The target was a PqqD family protein from Sphingomonas. Its binding site spanned a set of strands, their connecting loops and a neighbouring helical surface, and the binder was a 121-residue nanobody.

Target sequence: MTYLSKMADRLTEAEIDDEIVVMRTDTGEFYSLTGTAAAIWRLIDGTRDRAAVTCALSDEFNGQKASISREVNEFVSELEELGLITHS

Starting nanobody, numbered sequentially rather than by an antibody scheme: QVQLVESGGGLVQAGGSLRLSCTASGYISYYSLMAWYRQAPGKERELVAAIAGDILTYYADSVKGRFTISRDNTKNTVSLQMDSLKPEDTAVYYCNANRIELFGKEKYDFWGQGTQVTVSS

Backbone model:
């Protein structure tokens, strides 16, 4: 079981209105997160694995758990590939 | 296609100041990053300063306290005030505007043509 954590020492972020903006400070790559992406990002705090994130979203959005799980897995994989999160 | 046009480059003595300006010819989201990069001969392009909205700012360690980035969204303009210039600040400076909306559709990465800054000792 691996908890998801932000790469805080290599990124900077801010919330502007309901949008989260994230920049990798080592590369200058810049990303914008809205809607479900922003909600997932807020749940990544070193205390949740993928399943815990899915459960928290399922409770909040009252959606189908299988569909939410797929979205979470896809997004987490993309965040890992972009170097924005790690496992702890 | 948005065009970014830089101005304000030139030759200045060490210890002097320059103000760079960059104006976009079309739509740039308030949530986008506008940034200044620089590239000296034989070196890789490096991020100097960045601003998202008019709130989030970033500065490279080498320019902190000397450079100030600012943005005027009503004029689609980003500026870089460069004070206490050093010979090692000599480079072509590029304006950049970018946005990548993860799990969304808005994506762009616009670059200006660059403006030369030369700091003589």
């Amino acid at each position: 079981m691996t908890y998801l954590s932000k790469m805080a020492d290599r990124l900077t972020e801010a919330e502007i209105d309901d949008e989260i903006v994230v920049m990798r400070t080592d590369t200058g790559e810049f990303y914008s997160l809205t809607g479900t992406a922003a909600a997932i990002w807020r749940l990544i705090d070193g205390t949740r694995d993928r399943a815990a994130v899915t459960c928290a979203l399922s409770d909040e959005f009252n959606g189908q758990k299988a569909s939410i799980s797929r979205e979470v897995n896809e997004f987490v994989s993309e965040l890992e590939e972009l170097g924005l999160i790690t496992h702890s | 296609q948005v065009q970014l046009v830089e101005s304000g480059g030139g030759l200045v003595q060490a210890g002097g100041s320059l103000r760079l300006s960059c104006t976009a010819s079309g739509y740039i989201s308030y949530y986008s990053l506008m940034a200044w990069y620089r590239q000296a001969p034989g070196k890789e392009r490096e991020l100097v300063a960045a601003i998202a909205g008019d709130i989030l700012t970033y500065y490279a360690d080498s320019v902190k306290g000397r450079f100030t980035i600012s943005r005027d969204n009503t004029k689609n303009t980003v500026s870089l005030q460069m004070d206490s210039l050093k010979p090692e600040d000599t480079a072509v400076y590029y304006c950049n505007a970018n946005r990548i909306e993860l799990f969304g559709k808005e994506k762009y990465d616009f670059w200006g043509q660059g403006t030369q800054v030369t700091v003589s000792s």

All structures and outcomes here came from computed predictions, and no affinity was measured.

In the starting model, CDR1 lay against target Ile16, Asp17 and Glu19, and CDR2 covered target Met23 and Phe30. CDR3 paired with the backbone of target Ser32 and reached the helix carrying Phe75. Each mutant was made from the template, meaning the best design so far, and every substitution was in the binder.

Changing tyrosine 31 to valine in CDR1 and leucine 102 to serine in CDR3 reduced predicted binding. The mutant could not be placed reliably. The tyrosine had hydrogen-bonded to target Asp17 and the leucine had rested against target Tyr31, Phe75 and Leu82, so either loss may have mattered.

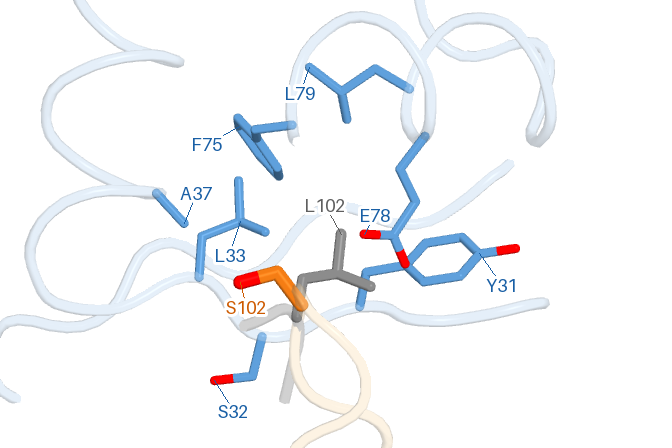
Leucine 102 (gray) to serine (orange), with target Tyr31, Ser32 and Phe75 in blue. Here and below, any dashes link polar atoms that lie close in one sampled model; a bond that most other predictions lack is treated as absent in the text.

Substituting leucine 33 to isoleucine in CDR1 and phenylalanine 103 to tryptophan in CDR3 was predicted to be harmless. Isoleucine kept target Phe30 but lost Met23. Tryptophan kept target Phe75 and traded Glu74 for Thr36, Ala37, Ile40 and Glu71. The wider reach brought no net benefit, and the template stayed.

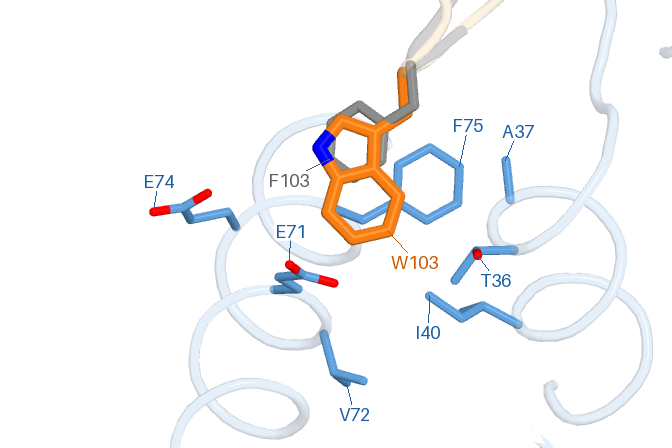
Phenylalanine 103 to tryptophan, near target Ala37, Ile40 and Phe75.

With leucine 56 to phenylalanine in CDR2 and leucine 102 to phenylalanine, predicted binding was essentially unchanged. The first ring added target Thr12, Val21, Met23 and Phe30, and the second added Leu33, Glu78 and Leu79. Binder Glu101 lost its hydrogen bond to target Thr34, possibly offsetting the extra packing. Neither substitution was kept.

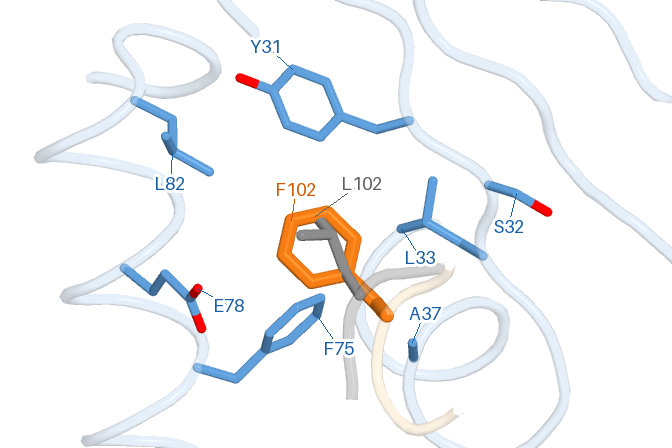
Leucine 102 to phenylalanine, among target Tyr31, Phe75 and Leu82.

The CDR3 pair asparagine 98 to isoleucine and arginine 99 to glutamine was predicted to be very harmful, and no dependable pose emerged. The asparagine had only grazed target Phe30, whereas the arginine had formed a salt bridge with target Glu19, which neutral glutamine could not reproduce.

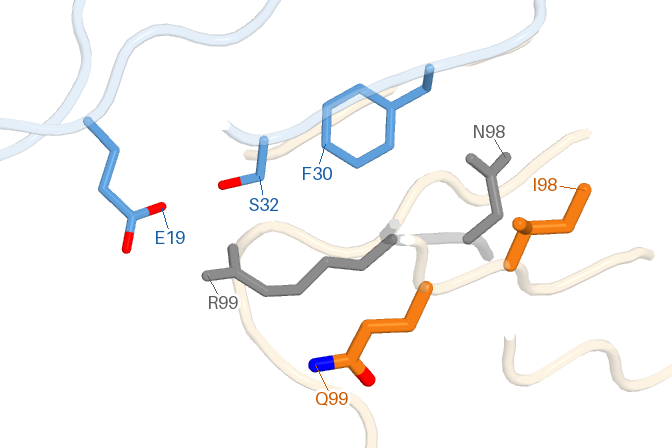
Asparagine 98 to isoleucine and arginine 99 to glutamine, with target Glu19, Phe30 and Ser32.

Combining tyrosine 31 to threonine with alanine 52 to serine and tyrosine 58 to phenylalanine, both in CDR2, made the modelled interaction much stronger. Threonine stayed against target Ile16 and hydrogen-bonded to Glu19 instead of Asp17. Serine kept target Phe30, and phenylalanine kept Met23 and Thr25. A short hydroxyl side chain may have suited the space beside Glu19, although no substitution was isolated. This mutant became the template.

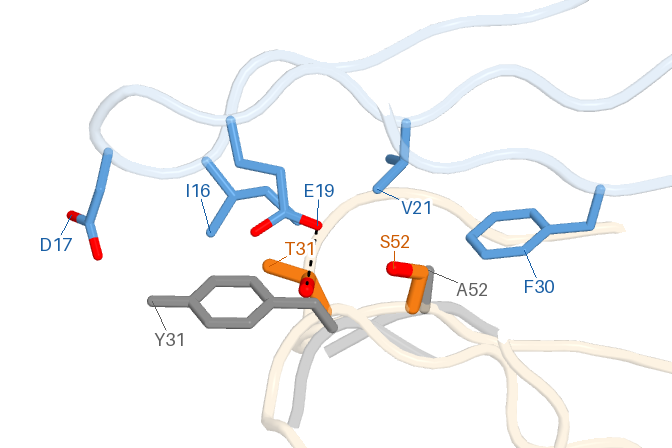
Tyrosine 31 to threonine and alanine 52 to serine, beside target Ile16, Glu19 and Phe30.

In CDR1, tyrosine 30 to asparagine and leucine 33 to alanine improved predicted binding. Asparagine exchanged packing against target Ile16 for a hydrogen bond to Asp17, while alanine still touched target Phe30. Binder Thr31, Leu47 and Ala50 gained target Val21, Gly28 and Phe30 respectively, suggesting that smaller side chains let the surfaces settle closer. Both substitutions joined the template.

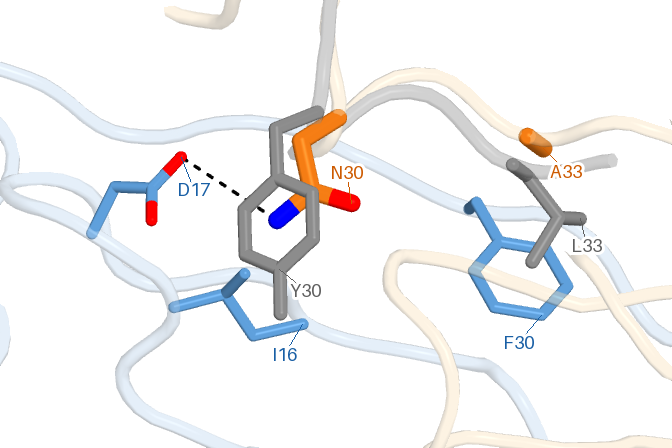
Tyrosine 30 to asparagine and leucine 33 to alanine, with target Ile16, Asp17 and Phe30.

Changing arginine 99 to proline and glutamate 101 to tyrosine in CDR3 left predicted affinity far lower. Proline made no lasting contact, giving up the salt bridge to target Glu19 and a hydrogen bond to Ser32. Tyrosine hydrogen-bonded to target Glu19 instead of Thr34, apparently a poor replacement for a charge pair.

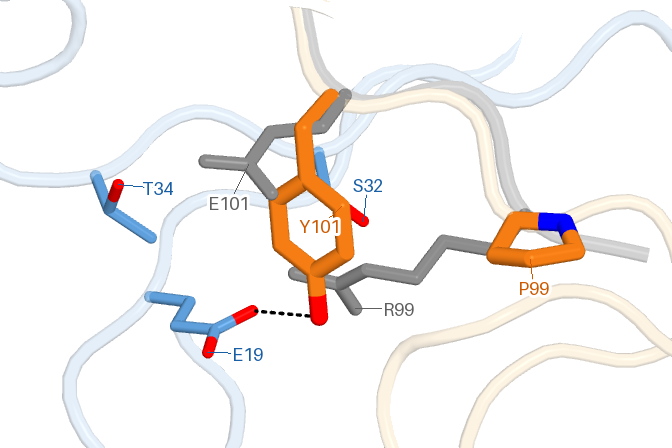
Arginine 99 to proline and glutamate 101 to tyrosine, near target Glu19, Ser32 and Thr34.

With arginine 99 to lysine and the adjacent isoleucine 100 to proline, the modelled interaction got weaker. Lysine preserved the salt bridge to target Glu19 but not the hydrogen bond to Ser32. Proline retained the backbone pairing but moved from target Tyr31 to Phe30. Arginine's branched head may matter because it can serve two partners.

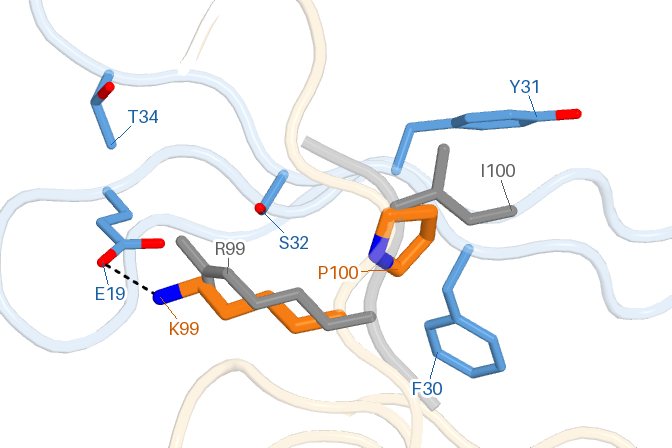
Arginine 99 to lysine and isoleucine 100 to proline, with target Glu19, Tyr31 and Ser32.

A mutant carrying serine 52 to histidine, glycine 53 to arginine and arginine 99 to lysine had greatly reduced predicted binding. Its position on the target was uncertain. The small CDR2 residues had sat by target Phe30 and Ile16, so crowding was plausible, alongside the loss of arginine's hydrogen bonding at 99.

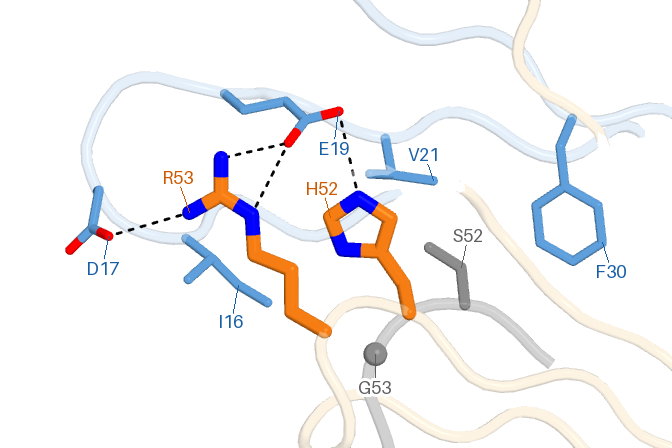
Serine 52 to histidine and glycine 53 to arginine, near target Ile16, Val21 and Phe30.

Together, serine 52 to lysine and glutamate 101 to aspartate were predicted to be strongly harmful. Lysine reached target Val21 and hydrogen-bonded to Ser32, possibly displacing binder Arg99, which lost its own bond there. The shorter aspartate no longer bonded to target Thr34.

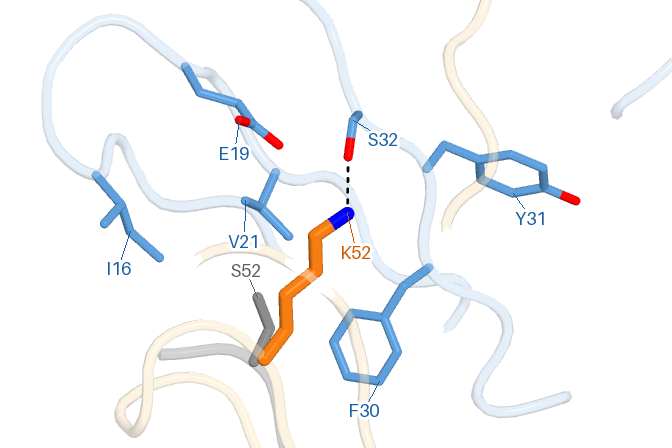
Serine 52 to lysine, beside target Val21, Phe30 and Ser32.

After serine 52 to methionine, arginine 99 to leucine and isoleucine 100 to phenylalanine, predicted affinity was much lower. No convincing complex was modelled. Leucine could not pair with the charge of target Glu19, and added bulk near target Phe30 and Tyr31 may have compounded that loss.

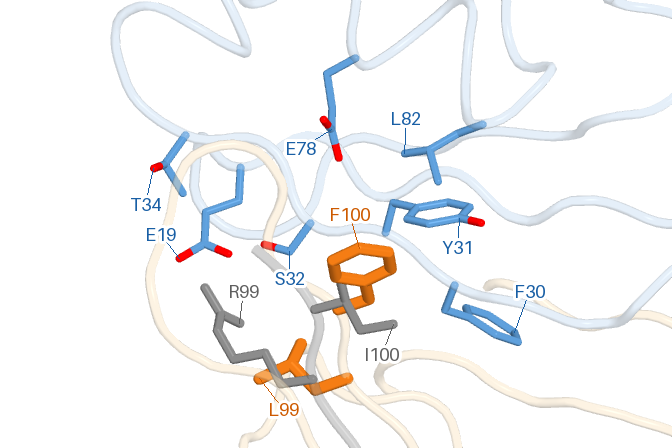
Arginine 99 to leucine and isoleucine 100 to phenylalanine, with target Glu19, Tyr31 and Ser32.

Substituting threonine 31 to tyrosine, with isoleucine 55 to tyrosine and phenylalanine 58 to isoleucine in CDR2, greatly weakened the modelled interaction. Binder Tyr31 bonded to target Asp17 rather than Glu19, and binder Asn30 lost its bond to Asp17. Position 55 let go of target Ile16, and position 58 of Thr27 and Gly28, so the damage was probably shared.

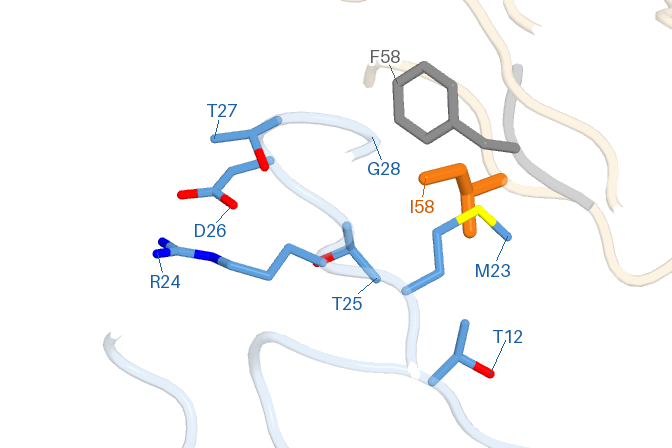
Phenylalanine 58 to isoleucine, near target Met23, Thr25 and Gly28.

The CDR2 pair glycine 53 to aspartate and phenylalanine 58 to leucine lowered predicted affinity. Aspartate put a charge against nonpolar target Ile16, a likely mismatch. Leucine held target Met23 and Gly28 but lost Thr25 and Thr27, covering less of the loop than the ring had.

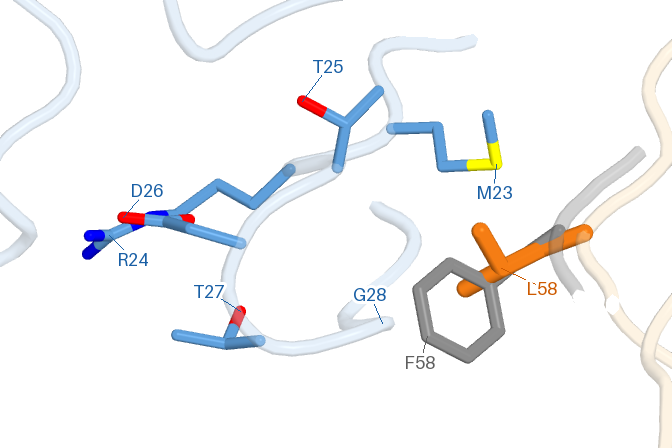
Phenylalanine 58 to leucine, with target Met23, Thr25, Thr27 and Gly28.

Pairing phenylalanine 58 to leucine with arginine 99 to asparagine sharply reduced predicted binding. Leucine touched only target Met23. Asparagine kept the hydrogen bond to target Ser32 without the Glu19 salt bridge, suggesting that this bond alone could not stand in for arginine.

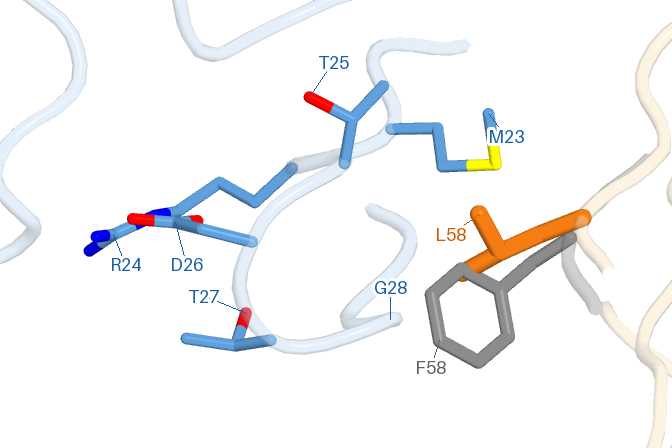
Phenylalanine 58 to leucine, beside the target stretch from Met23 to Gly28.

Changing alanine 33 to isoleucine and leucine 102 to tyrosine was predicted to be very harmful. Isoleucine still met target Phe30, but its bulk may have disturbed the close fit. Tyrosine kept the backbone pairing while exchanging target Phe75 for Glu78, bringing a hydroxyl to a largely nonpolar patch.

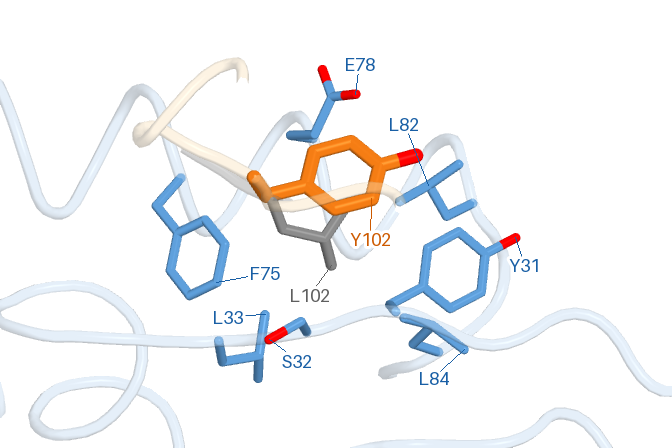
Leucine 102 to tyrosine, among target Tyr31, Phe75, Glu78 and Leu82.

With alanine 50 to isoleucine and leucine 56 to tryptophan in CDR2, the modelled interaction got far weaker. Isoleucine added target Met23, while tryptophan left target Thr12, Met23 and Phe30 for Ala14 and Ile16. The whole binder shifted, probably to accommodate the bulk, and its Thr31 lost target Ile16 and the hydrogen bond to Glu19.

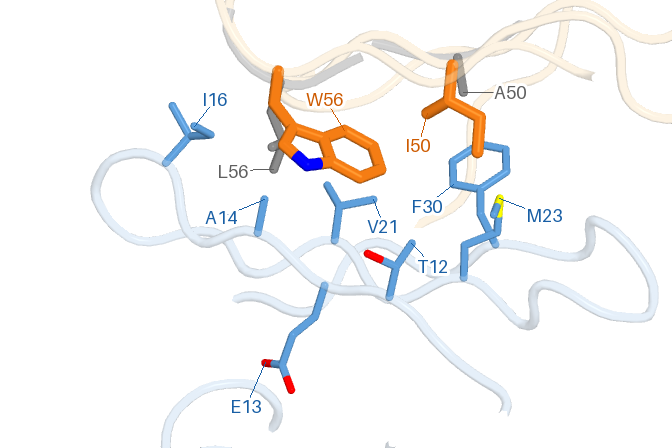
Alanine 50 to isoleucine and leucine 56 to tryptophan near target Ile16, Met23 and Phe30, with the old binder overlaid on the new pose.

The combination of phenylalanine 58 to leucine and isoleucine 100 to leucine reduced predicted binding. Position 100 kept its contacts with target Tyr31 and Ser32, whereas position 58 retained only target Met23. Lost loop coverage was therefore the likelier cause.

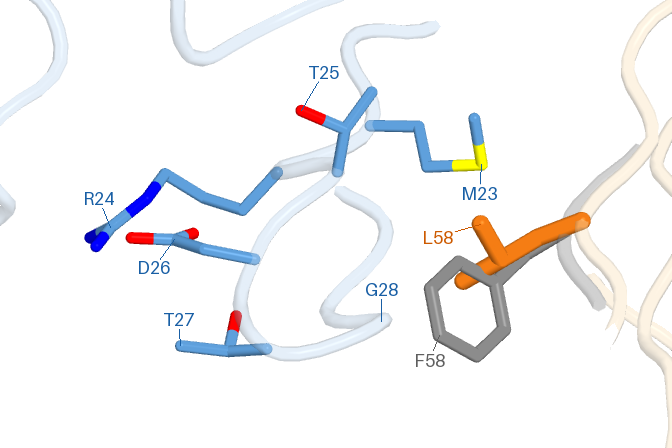
Phenylalanine 58 to leucine, shown with target Met23, Thr25 and Thr27.

After threonine 31 to valine and leucine 56 to glutamine, predicted affinity was far lower. Valine packed as threonine had but lacked the hydroxyl that bonded to target Glu19. Glutamine gained hydrogen bonds to target Thr12 and the Val21 backbone but left Met23, and those bonds may not have repaid the cost of burying a polar group.

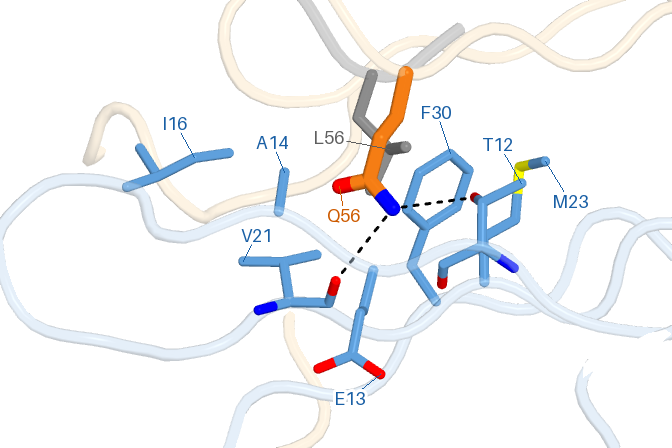
Leucine 56 to glutamine, near target Thr12, Val21, Met23 and Phe30.

Substituting phenylalanine 58 to tyrosine and leucine 102 to tyrosine greatly reduced predicted binding. Both kept their former partners, and position 102 added target Leu33 and Glu78, although binder Leu56 lost target Met23. The contacts did not explain so large a drop, but partly buried hydroxyls might have contributed.

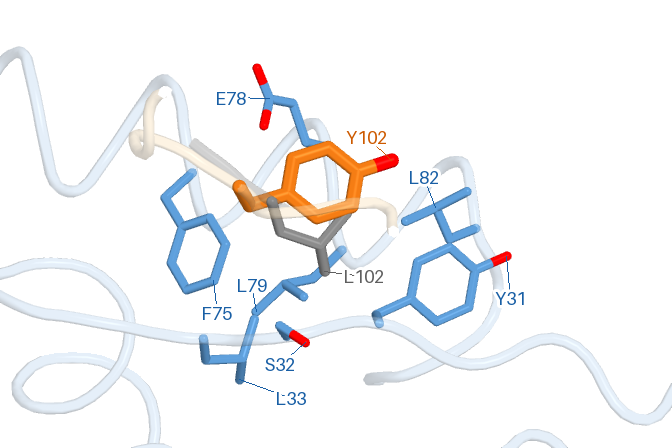
Leucine 102 to tyrosine, with target Tyr31, Leu33, Phe75 and Glu78.

The best design carried tyrosine 30 to asparagine, tyrosine 31 to threonine, leucine 33 to alanine, alanine 52 to serine and tyrosine 58 to phenylalanine. Its predicted binding was much improved over the start, and its interface was modelled with confidence.

Final sequence: QVQLVESGGGLVQAGGSLRLSCTASGYISNTSAMAWYRQAPGKERELVAAISGDILTFYADSVKGRFTISRDNTKNTVSLQMDSLKPEDTAVYYCNANRIELFGKEKYDFWGQGTQVTVSS

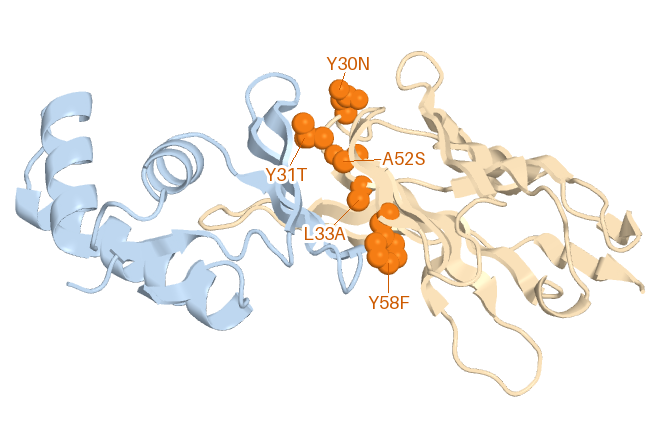
The final complex, with the target pale blue, the binder pale orange and the substituted side chains as orange spheres.

Because substitutions always came in groups, the preferences of single positions were inferred. Around acidic target Asp17 and Glu19, the predictions favored short hydrogen-bond donors, binder Asn30 and Thr31, together with Arg99 linking target Glu19 and Ser32. Over target Val21, Met23 and Phe30, they favored small residues at binder 33, 50 and 52 and leucine at 56, with Phe58 covering the adjoining loop. In CDR3, they favored nonpolar Ile100 and Leu102 pairing with the backbone of target Ser32, Glu101 reaching target Thr34, and an aromatic ring at 103 against target Phe75.

Phenylalanine at binder 56 and 102 and tryptophan at 103 were tolerated in the starting design, but their extra contacts brought no predicted gain. The predictions argued against replacing Arg99, enlarging positions 50, 52 or 53, removing the ring at 58, or putting polar groups at 56 or 102.